Mutating a nanobody against a betaproteobacterial DUF3223 protein

A valine with an accessible backbone marked the binding site on the target, a DUF3223 domain-containing protein from Betaproteobacteria. It lay on a strand, near helices and loops that offered both hydrophobic and charged side chains. All structures and binding effects described here were predicted by computation, and none was measured.

Target sequence: MGRAISITLGAHLFKIKYDLIRFIREVVDRYQVGDYLNAEDTRFCMTLFESHSNYPDKLAPGVARIQLLIQEKGSRGFQIHKLDGTSGNISWTDCVNNRE

Starting nanobody: EVQLVESGGGLVQAGDSLRLSCTASGRTSSSYPMAWFRQAPGKEREFVSVIWPSLGSTDYADSVRGRFSISADSAKNTVYLQMNSLKPEDTAVYYCAVTGLYIESLEDLLSGVRHWGQGTQVTVSS

Predicted starting complex, target first:
């Protein structure tokens, strides 16, 4: 049983952490491995990533696209493609857990 | 809290130059792009120029490209807009902004602004 923790990300309000996790999984499930997220889902993810423990450095100097890839343990996750031509993964679990 | 203070506006003649400054205070970082927007009477606020200080990259609206130049002095937390060959059509309130780290297009930059300045008036008479 989860604690009631209101979480606001852009236009989205989540009453408990589980609802946020379910919404993120729905975003992930819209894509195949290797796909790039559409603009709407990219905007949502950018608001989520503001909670990452290394924000803003993790996303600097800016994000061009987000890609769905397989992570180390076989789960699907996000690869950030940055404006400087570099890329790296970003843990959405960290973003969820790095909240009060 | 980030606060942005613009300065350098005024009344000038067509063909003149003007340099705007925007100084940021509070919790800000060279990691964020900074931009200038403008709003003429009765019109929507429109993009003018953006700088990514950590990349050294800049971009401009087509209407000002070649005439305006954006630059940054990170040591002073200040962004400048050098406006040359001013036209009456450049008359507007000019706003400094801190933008987000995801920019689909320059037209969408407005929706991603995180912090606004209060604006400085530029009036170009013919």
């Amino acid at each position: 049983m989860g604690r009631a923790i209101s979480i606001t990300l852009g236009a989205h309000l989540f009453k408990i952490k589980y609802d946020l996790i379910r919404f993120i999984r729905e975003v992930v499930d819209r894509y195949q491995v290797g796909d790039y997220l559409n603009a709407e889902d990219t905007r949502f993810c950018m608001t989520l990533f503001e909670s990452h423990s290394n924000y803003p450095d993790k996303l600097a100097p800016g994000v061009a696209r987000i890609q769905l890839l397989i992570q180390e343990k076989g789960s699907r996750g996000f690869q950030i493609h940055k404006l400087d031509g570099t890329s790296g993964n970003i843990s959405w679990t960290d973003c969820v857990n790095n909240r009060e | 809290e980030v606060q942005l203070v613009e300065s350098g506006g005024g009344l000038v003649q067509a063909g003149d130059s003007l340099r705007l400054s925007c100084t940021a205070s509070g919790r800000t970082s060279s990691s964020y792009p900074m931009a200038w927007f403008r709003q003429a009477p009765g019109k929507e606020r429109e993009f003018v120029s953006v700088i990514w200080p950590s990349l050294g990259s800049t971009d401009y609206a087509d209407s000002v490209r070649g005439r305006f130049s954006i630059s940054a002095d990170s040591a002073k937390n200040t962004v400048y807009l050098q406006m040359n060959s001013l036209k009456p059509e450049d008359t507007a309130v000019y706003y400094c902004a801190v933008t987000g780290l995801y920019i689909e297009s320059l037209e969408d930059l407005l929706s991603g602004v995180r912090h606004w300045g209060q604006g400085t008036q530029v009036t170009v008479s013919s």

Residues were numbered sequentially along each chain, without an antibody numbering scheme. In the starting model that valine, Val63, formed a backbone hydrogen bond with the nanobody's CDR3 loop, while CDR1 and CDR2 rested on neighbouring surfaces. Each candidate was made from the best design so far, called the template, and compared with it.

Candidate 1. Ser31 to Ala, in CDR1, increased predicted affinity. The serine had only grazed target Pro56, Asp57, Ala60 and Pro61, whereas the alanine settled against Ala60. A methyl group probably suited this small nonpolar patch better than a hydroxyl with no hydrogen-bond partner on the target. The mutation was carried forward.

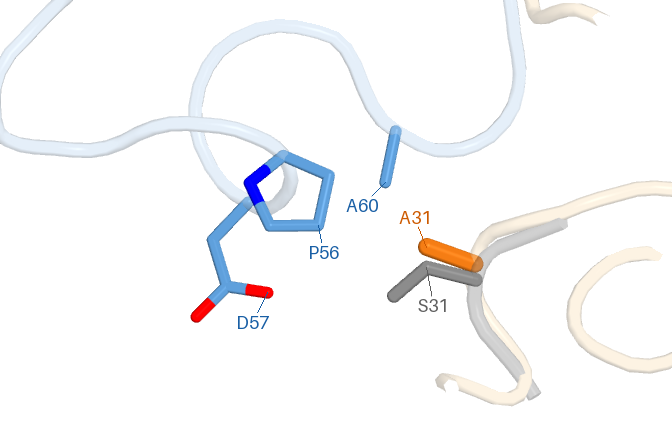
Ser31 to Ala, with the old side chain in gray, the new one in orange and target Pro56, Asp57 and Ala60 in blue. Each close-up shows one of several predicted models, with close polar atoms joined by dashes; only those that persist from model to model count as bonds in the text.

Candidate 2. With Leu55 to Val in CDR2, predicted affinity decreased. The leucine had lain against target Pro61, Leu83 and Asp84, and the valine variant could not be placed reliably. A side chain shorter by one carbon may have been unable to span those residues. Leu55 stayed.

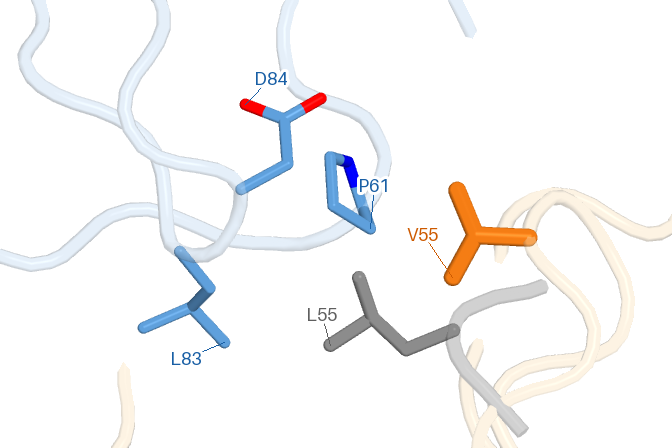
Leu55 to Val beside target Pro61, Leu83 and Asp84.

Candidate 3. Tyr32 to Phe, in CDR1, brought an increase in predicted affinity. Removing the hydroxyl ended a hydrogen bond to target Tyr55, but the ring still rested on Tyr55 and Pro56. Binder Leu101 also lost its contact with Tyr55. These losses did not explain the gain, although the hydrogen bond may not have repaid the cost of stripping water from the hydroxyl. Phe32 joined the template.

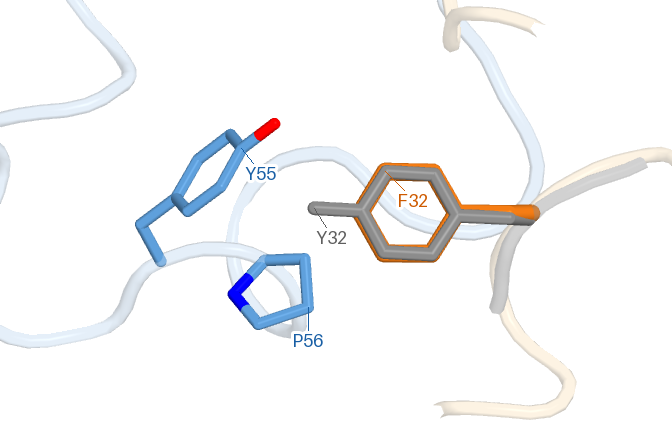
Tyr32 to Phe with target Tyr55 and Pro56.

Candidate 4. Gly112 to Glu, in CDR3, left predicted affinity about the same. The glycine had made no lasting contact, and the glutamate merely brushed target Arg43 without forming a salt bridge. Elsewhere, binder Ala31 left target Ala60, and binder Arg114 lost a hydrogen bond to target Tyr55. Bringing opposite charges near each other apparently offered no net benefit, and Gly112 was retained.

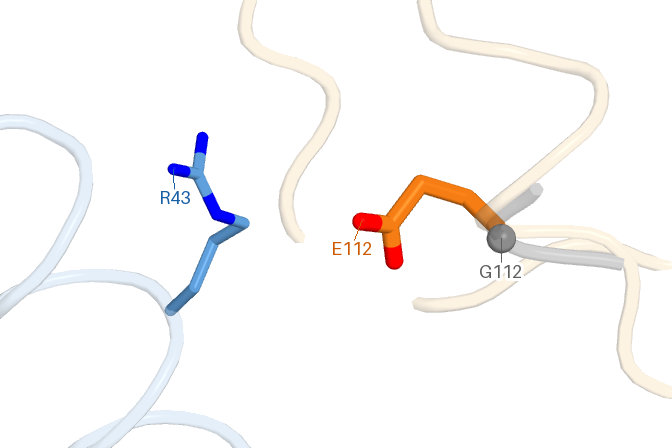
Gly112 to Glu near target Arg43.

Candidate 5. Tyr102 to Phe, in CDR3, sharply decreased predicted affinity. The tyrosine had covered Thr42, Arg43 and Met46 on a target helix, and without its hydroxyl no dependable binding pose emerged. No hydrogen bond to the target had been identified for that group, so the contacts left the size of the loss unexplained. The template kept Tyr102.

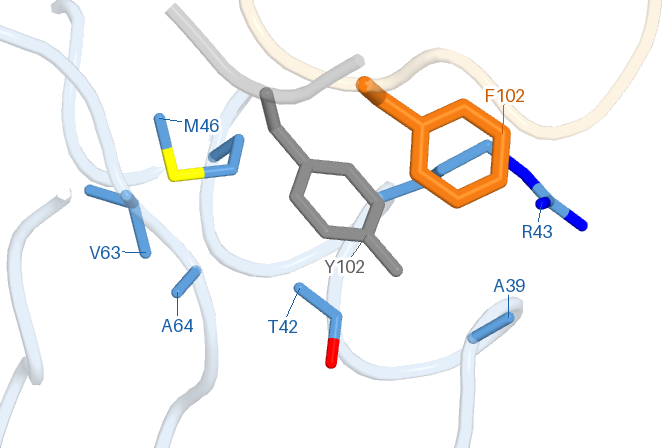
Tyr102 to Phe, overlaid on the template's pose, with target Thr42, Arg43 and Met46.

Candidate 6. Leu55 to Glu caused a large decrease in predicted affinity. The leucine's packing against target Pro61, Leu83 and Asp84 gave way to an uncertain pose. In the old arrangement, a carboxylate would have faced nonpolar side chains and another negative charge, a plausible source of the penalty. The mutation was dropped.

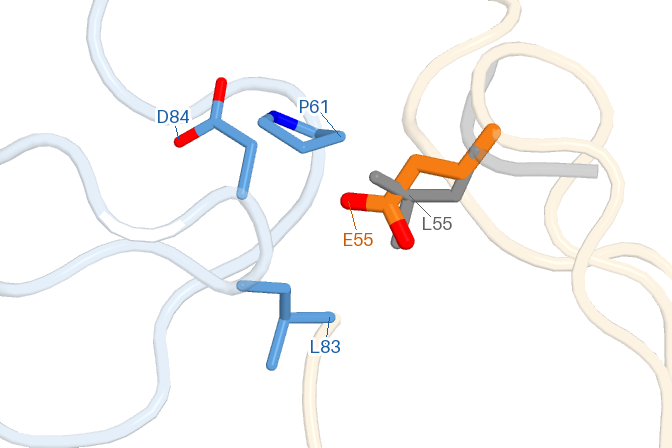
Leu55 to Glu, laid onto the template's pose, near target Pro61, Leu83 and Asp84.

Candidate 7. After Leu101 to Arg in CDR3, predicted affinity decreased steeply. The leucine had nestled against target Leu59 and Gly62 while its backbone bonded to that of Val63. The arginine variant had no trustworthy placement, perhaps because a long, charged side chain could not occupy this largely nonpolar spot. Leu101 remained.

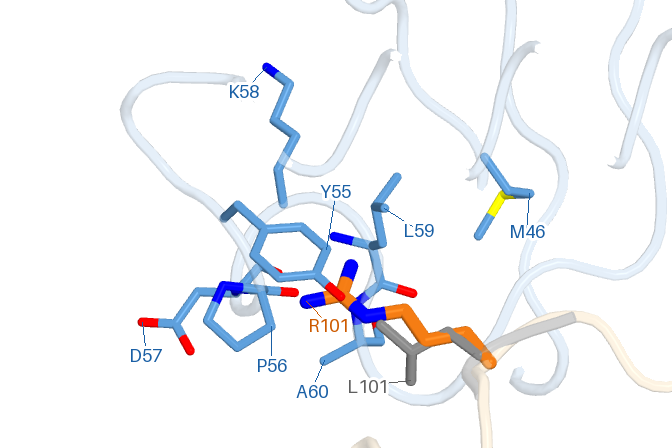
Leu101 to Arg, superimposed on the template's pose, among target Met46, Tyr55, Pro56 and Leu59.

Candidate 8. Leu101 to Tyr greatly decreased predicted affinity. The tyrosine lay against target Arg43, Met46 and Val63 instead of Leu59 and Gly62, and the backbone hydrogen bond disappeared as the nanobody shifted. Binder Arg27 gained hydrogen bonds to the backbones of target Glu50 and Tyr55, but binder Ala31, Trp52 and Leu55 came away from target Ala60, Leu83 and Pro61, respectively. The ring seemed too bulky for the leucine's place, and the candidate was set aside.

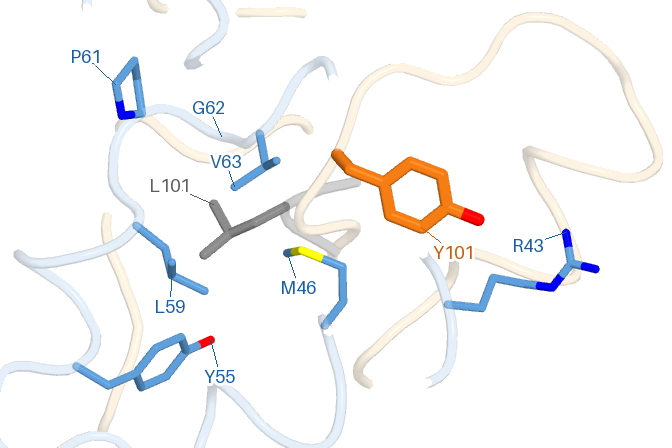
Leu101 to Tyr with target Arg43, Met46, Leu59, Gly62 and Val63.

Candidate 9. For Tyr102 to Leu, the result was a large decrease in predicted affinity. Where the tyrosine had spread across target Thr42, Arg43 and Met46, the leucine yielded no reliable model of the complex. Hydrophobicity alone appeared insufficient on this helix, and the template was unchanged.

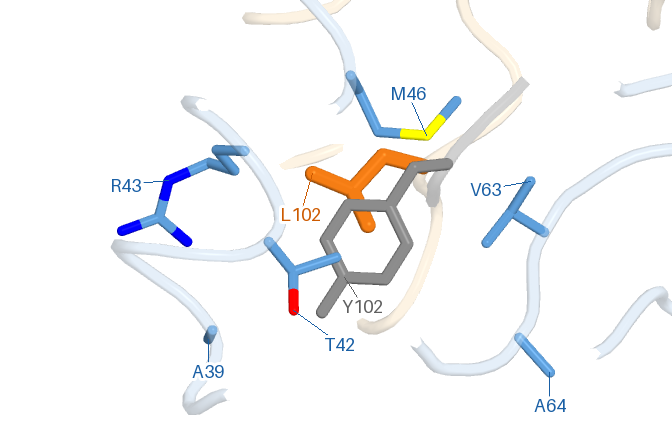
Tyr102 to Leu, placed on the template's pose, beside target Thr42, Arg43 and Met46.

Candidate 10. Ser29 to Asn in CDR1 and Arg114 to His in CDR3 together decreased predicted affinity by a wide margin. Ser29 had only skimmed target Pro56 and Asp57, while Arg114 had formed a salt bridge with Glu50 and a hydrogen bond to Tyr55. The variant's pose was unresolved. A shorter, mostly neutral histidine would be unlikely to preserve the salt bridge, but the effects of the two mutations could not be separated. Neither was kept.

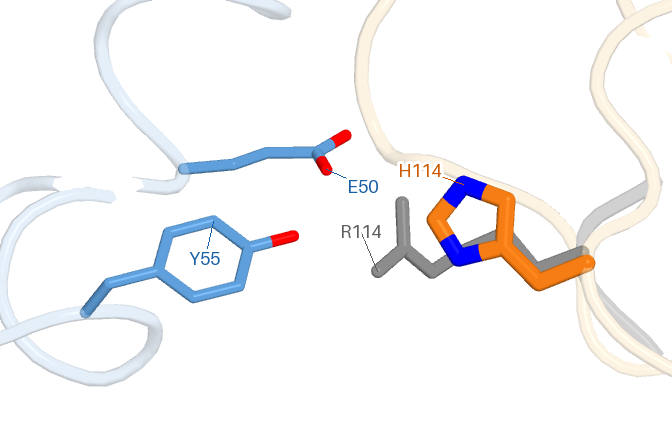
Arg114 to His, overlaid on the template's pose, with target Glu50 and Tyr55.

Candidate 11. Phe32 to Arg was combined with Tyr102 to Phe, and predicted affinity decreased sharply. The original rings had rested on target Tyr55 and Pro56 and on the helix around Arg43, respectively, and the variant could not be positioned with confidence. Since Tyr102 to Phe had caused a large loss by itself, the effect of Arg32 remained unknown. Both mutations were discarded.

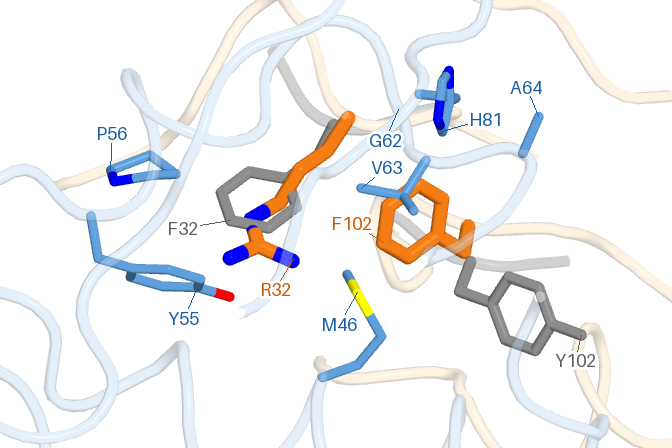
Phe32 to Arg and Tyr102 to Phe, laid onto the template's pose, with target Met46, Tyr55, Pro56 and Val63.

Candidate 12. Glu104 to Pro and Asp108 to Gly, both in CDR3, increased predicted affinity. The salt bridge from Glu104 to target Arg43 was lost, and the proline made only glancing contact with Val63 and Ala64. Position 108 had no steady contact before or after. However, binder Ile103 gained a backbone hydrogen bond with target Val63, and binder Trp52 now lay against Pro61 and bonded to its backbone. In exchange, binder Ala31 left target Ala60, and binder Leu55 left Leu83 and Asp84. The pair may have reshaped CDR3 to pair more fully with the target strand, though neither could be credited alone. Both entered the template.

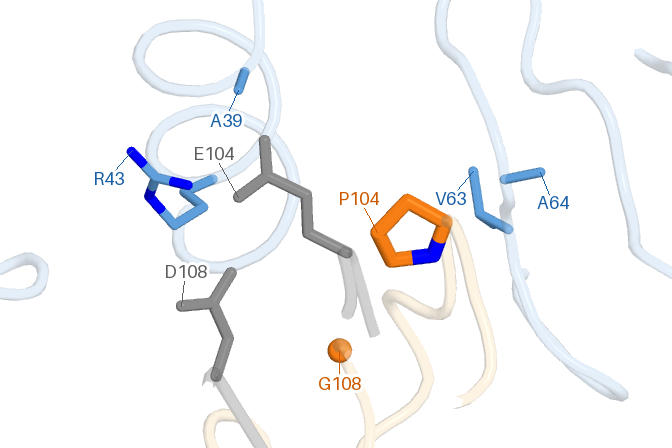
Glu104 to Pro and Asp108 to Gly with target Ala39, Arg43, Val63 and Ala64.

Candidate 13. Leu101 to Ile produced a steep decrease in predicted affinity. In this template the leucine touched target Pro56 as well as Leu59 and Gly62, and it still paired with the Val63 backbone. The isoleucine variant found no convincing pose. Because these side chains are isomers, the result suggested that shape mattered, with a branch next to the backbone fitting poorly. Leu101 was retained.

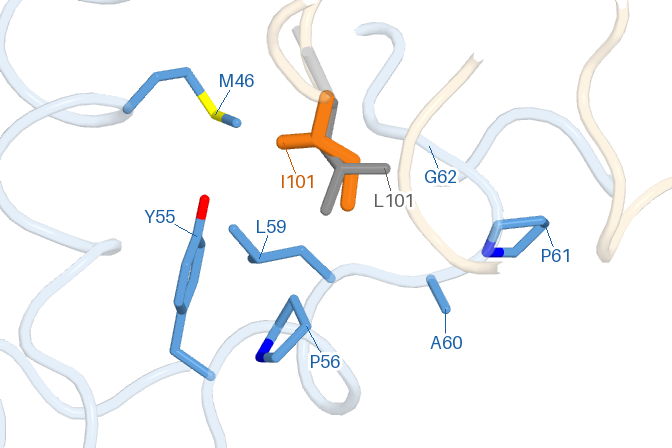
Leu101 to Ile among target Met46, Pro56, Leu59 and Gly62.

Candidate 14. With Tyr102 to Ile, predicted affinity decreased greatly. No reliable pose showed what replaced the tyrosine's contacts with target Thr42, Arg43 and Met46. Taken with the phenylalanine and leucine results, this suggested a preference for the whole phenol side chain, with its reach and polar tip. Tyr102 stayed.

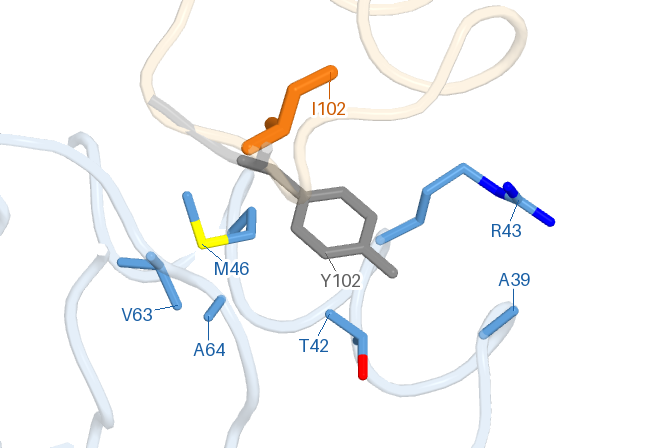
Tyr102 to Ile beside target Thr42, Arg43 and Met46.

Candidate 15. Leu55 to Ser made little difference to predicted affinity. The leucine now touched only target Pro61, and the serine had no persistent contact. Position 55 had probably become less important once its contacts with Leu83 and Asp84 were lost in candidate 12. The serine was not adopted.

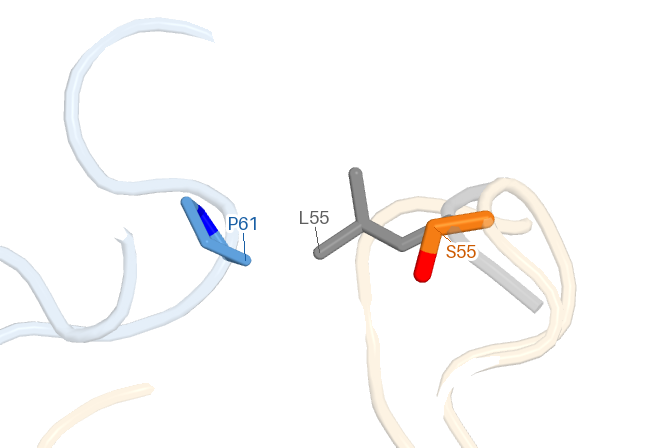
Leu55 to Ser near target Pro61.

Candidate 16. Leu101 to Pro led to a large decrease in predicted affinity. The proline kept a backbone hydrogen bond with target Val63 and contact with Leu59, but exchanged Pro56 and Gly62 for Met46 and Glu50. Binder Phe32 gained packing against target Leu59, Ala60 and Pro61, while binder Trp52 lost both its packing and its hydrogen bond at Pro61. Backbone pairing apparently could not make up for losing the leucine's fit and the tryptophan's hold. The template stood.

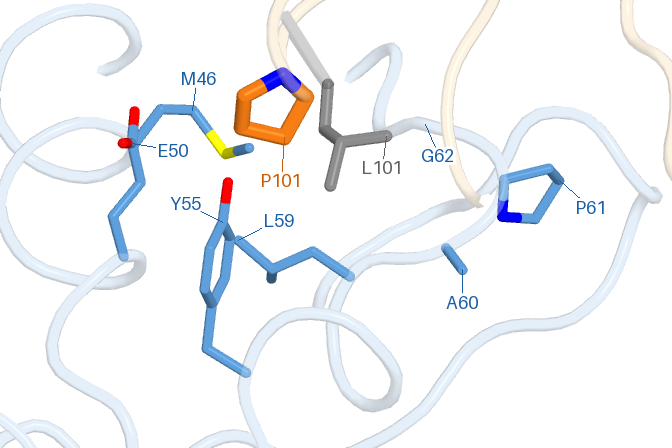
Leu101 to Pro with target Met46, Glu50, Leu59 and Pro61.

Candidate 17. Thr99 to Ile, near the start of CDR3, increased predicted affinity. Neither residue made a steady contact with the target, so the interface offered no direct explanation. The larger hydrophobic side chain might have supported the loop from within the nanobody. Ile99 was carried forward.

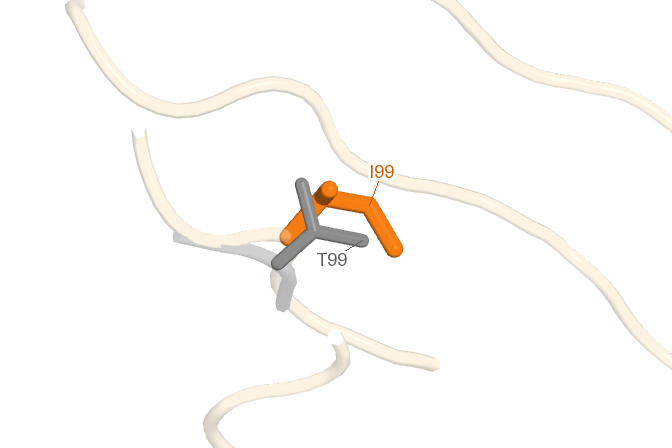
Thr99 to Ile, with no target residue close enough to be drawn.

Candidate 18. Leu55 to Val left predicted affinity essentially unchanged. The valine gave up the leucine's contact with target Pro61 and made no stable replacement. The same mutation had been unfavourable in candidate 2, when the leucine also reached Leu83 and Asp84, so its cost seemed to depend on the surrounding interface. Leu55 was kept.

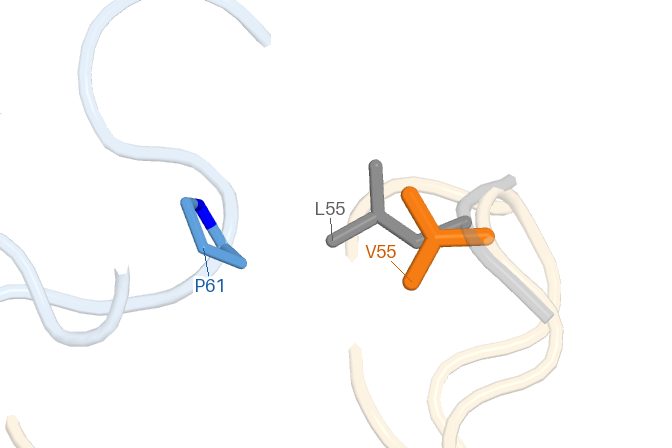
Leu55 to Val near target Pro61.

The best design was candidate 17, which combined Ser31 to Ala, Tyr32 to Phe, Thr99 to Ile, Glu104 to Pro and Asp108 to Gly. Its predicted affinity was far higher than that of the starting nanobody, and its interface was modelled with confidence.

Final nanobody: EVQLVESGGGLVQAGDSLRLSCTASGRTSSAFPMAWFRQAPGKEREFVSVIWPSLGSTDYADSVRGRFSISADSAKNTVYLQMNSLKPEDTAVYYCAVIGLYIPSLEGLLSGVRHWGQGTQVTVSS

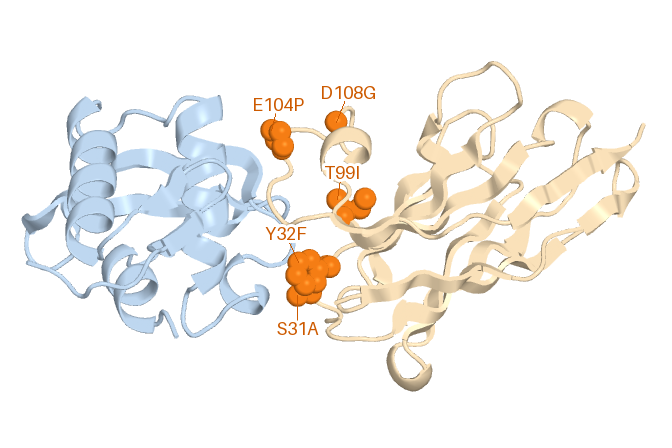
The whole final complex, with the target in pale blue, the binder in pale orange and the side chains that differ from the start as orange spheres.

Against this target, the predictions favoured a CDR3 that paired with the backbone of target Val63 through binder Leu101 and Ile103. They called for leucine at 101, against target Pro56, Leu59 and Gly62, and tyrosine at 102, across Thr42, Arg43 and Met46. Every replacement tried at those two positions was strongly disfavoured, even the closest chemical relatives. Binder Ile99 and the pairing of Pro104 with Gly108 helped despite little or no direct contact, possibly by shaping the loop.

Around that core, the models preferred a small nonpolar Ala31 and an aromatic Phe32 without the hydroxyl, both finally resting on target Pro56. Binder Trp52 held target Pro61 and Leu83, and binder Arg114 paired with Glu50, although neither was mutated alone. Position 55 tolerated smaller residues once CDR3 had changed, but glutamate there was costly in the earlier template. The predictions thus argued against an acid facing target Asp84, against added charge, bulk or altered branching at binder position 101, and against a purely hydrophobic residue at 102.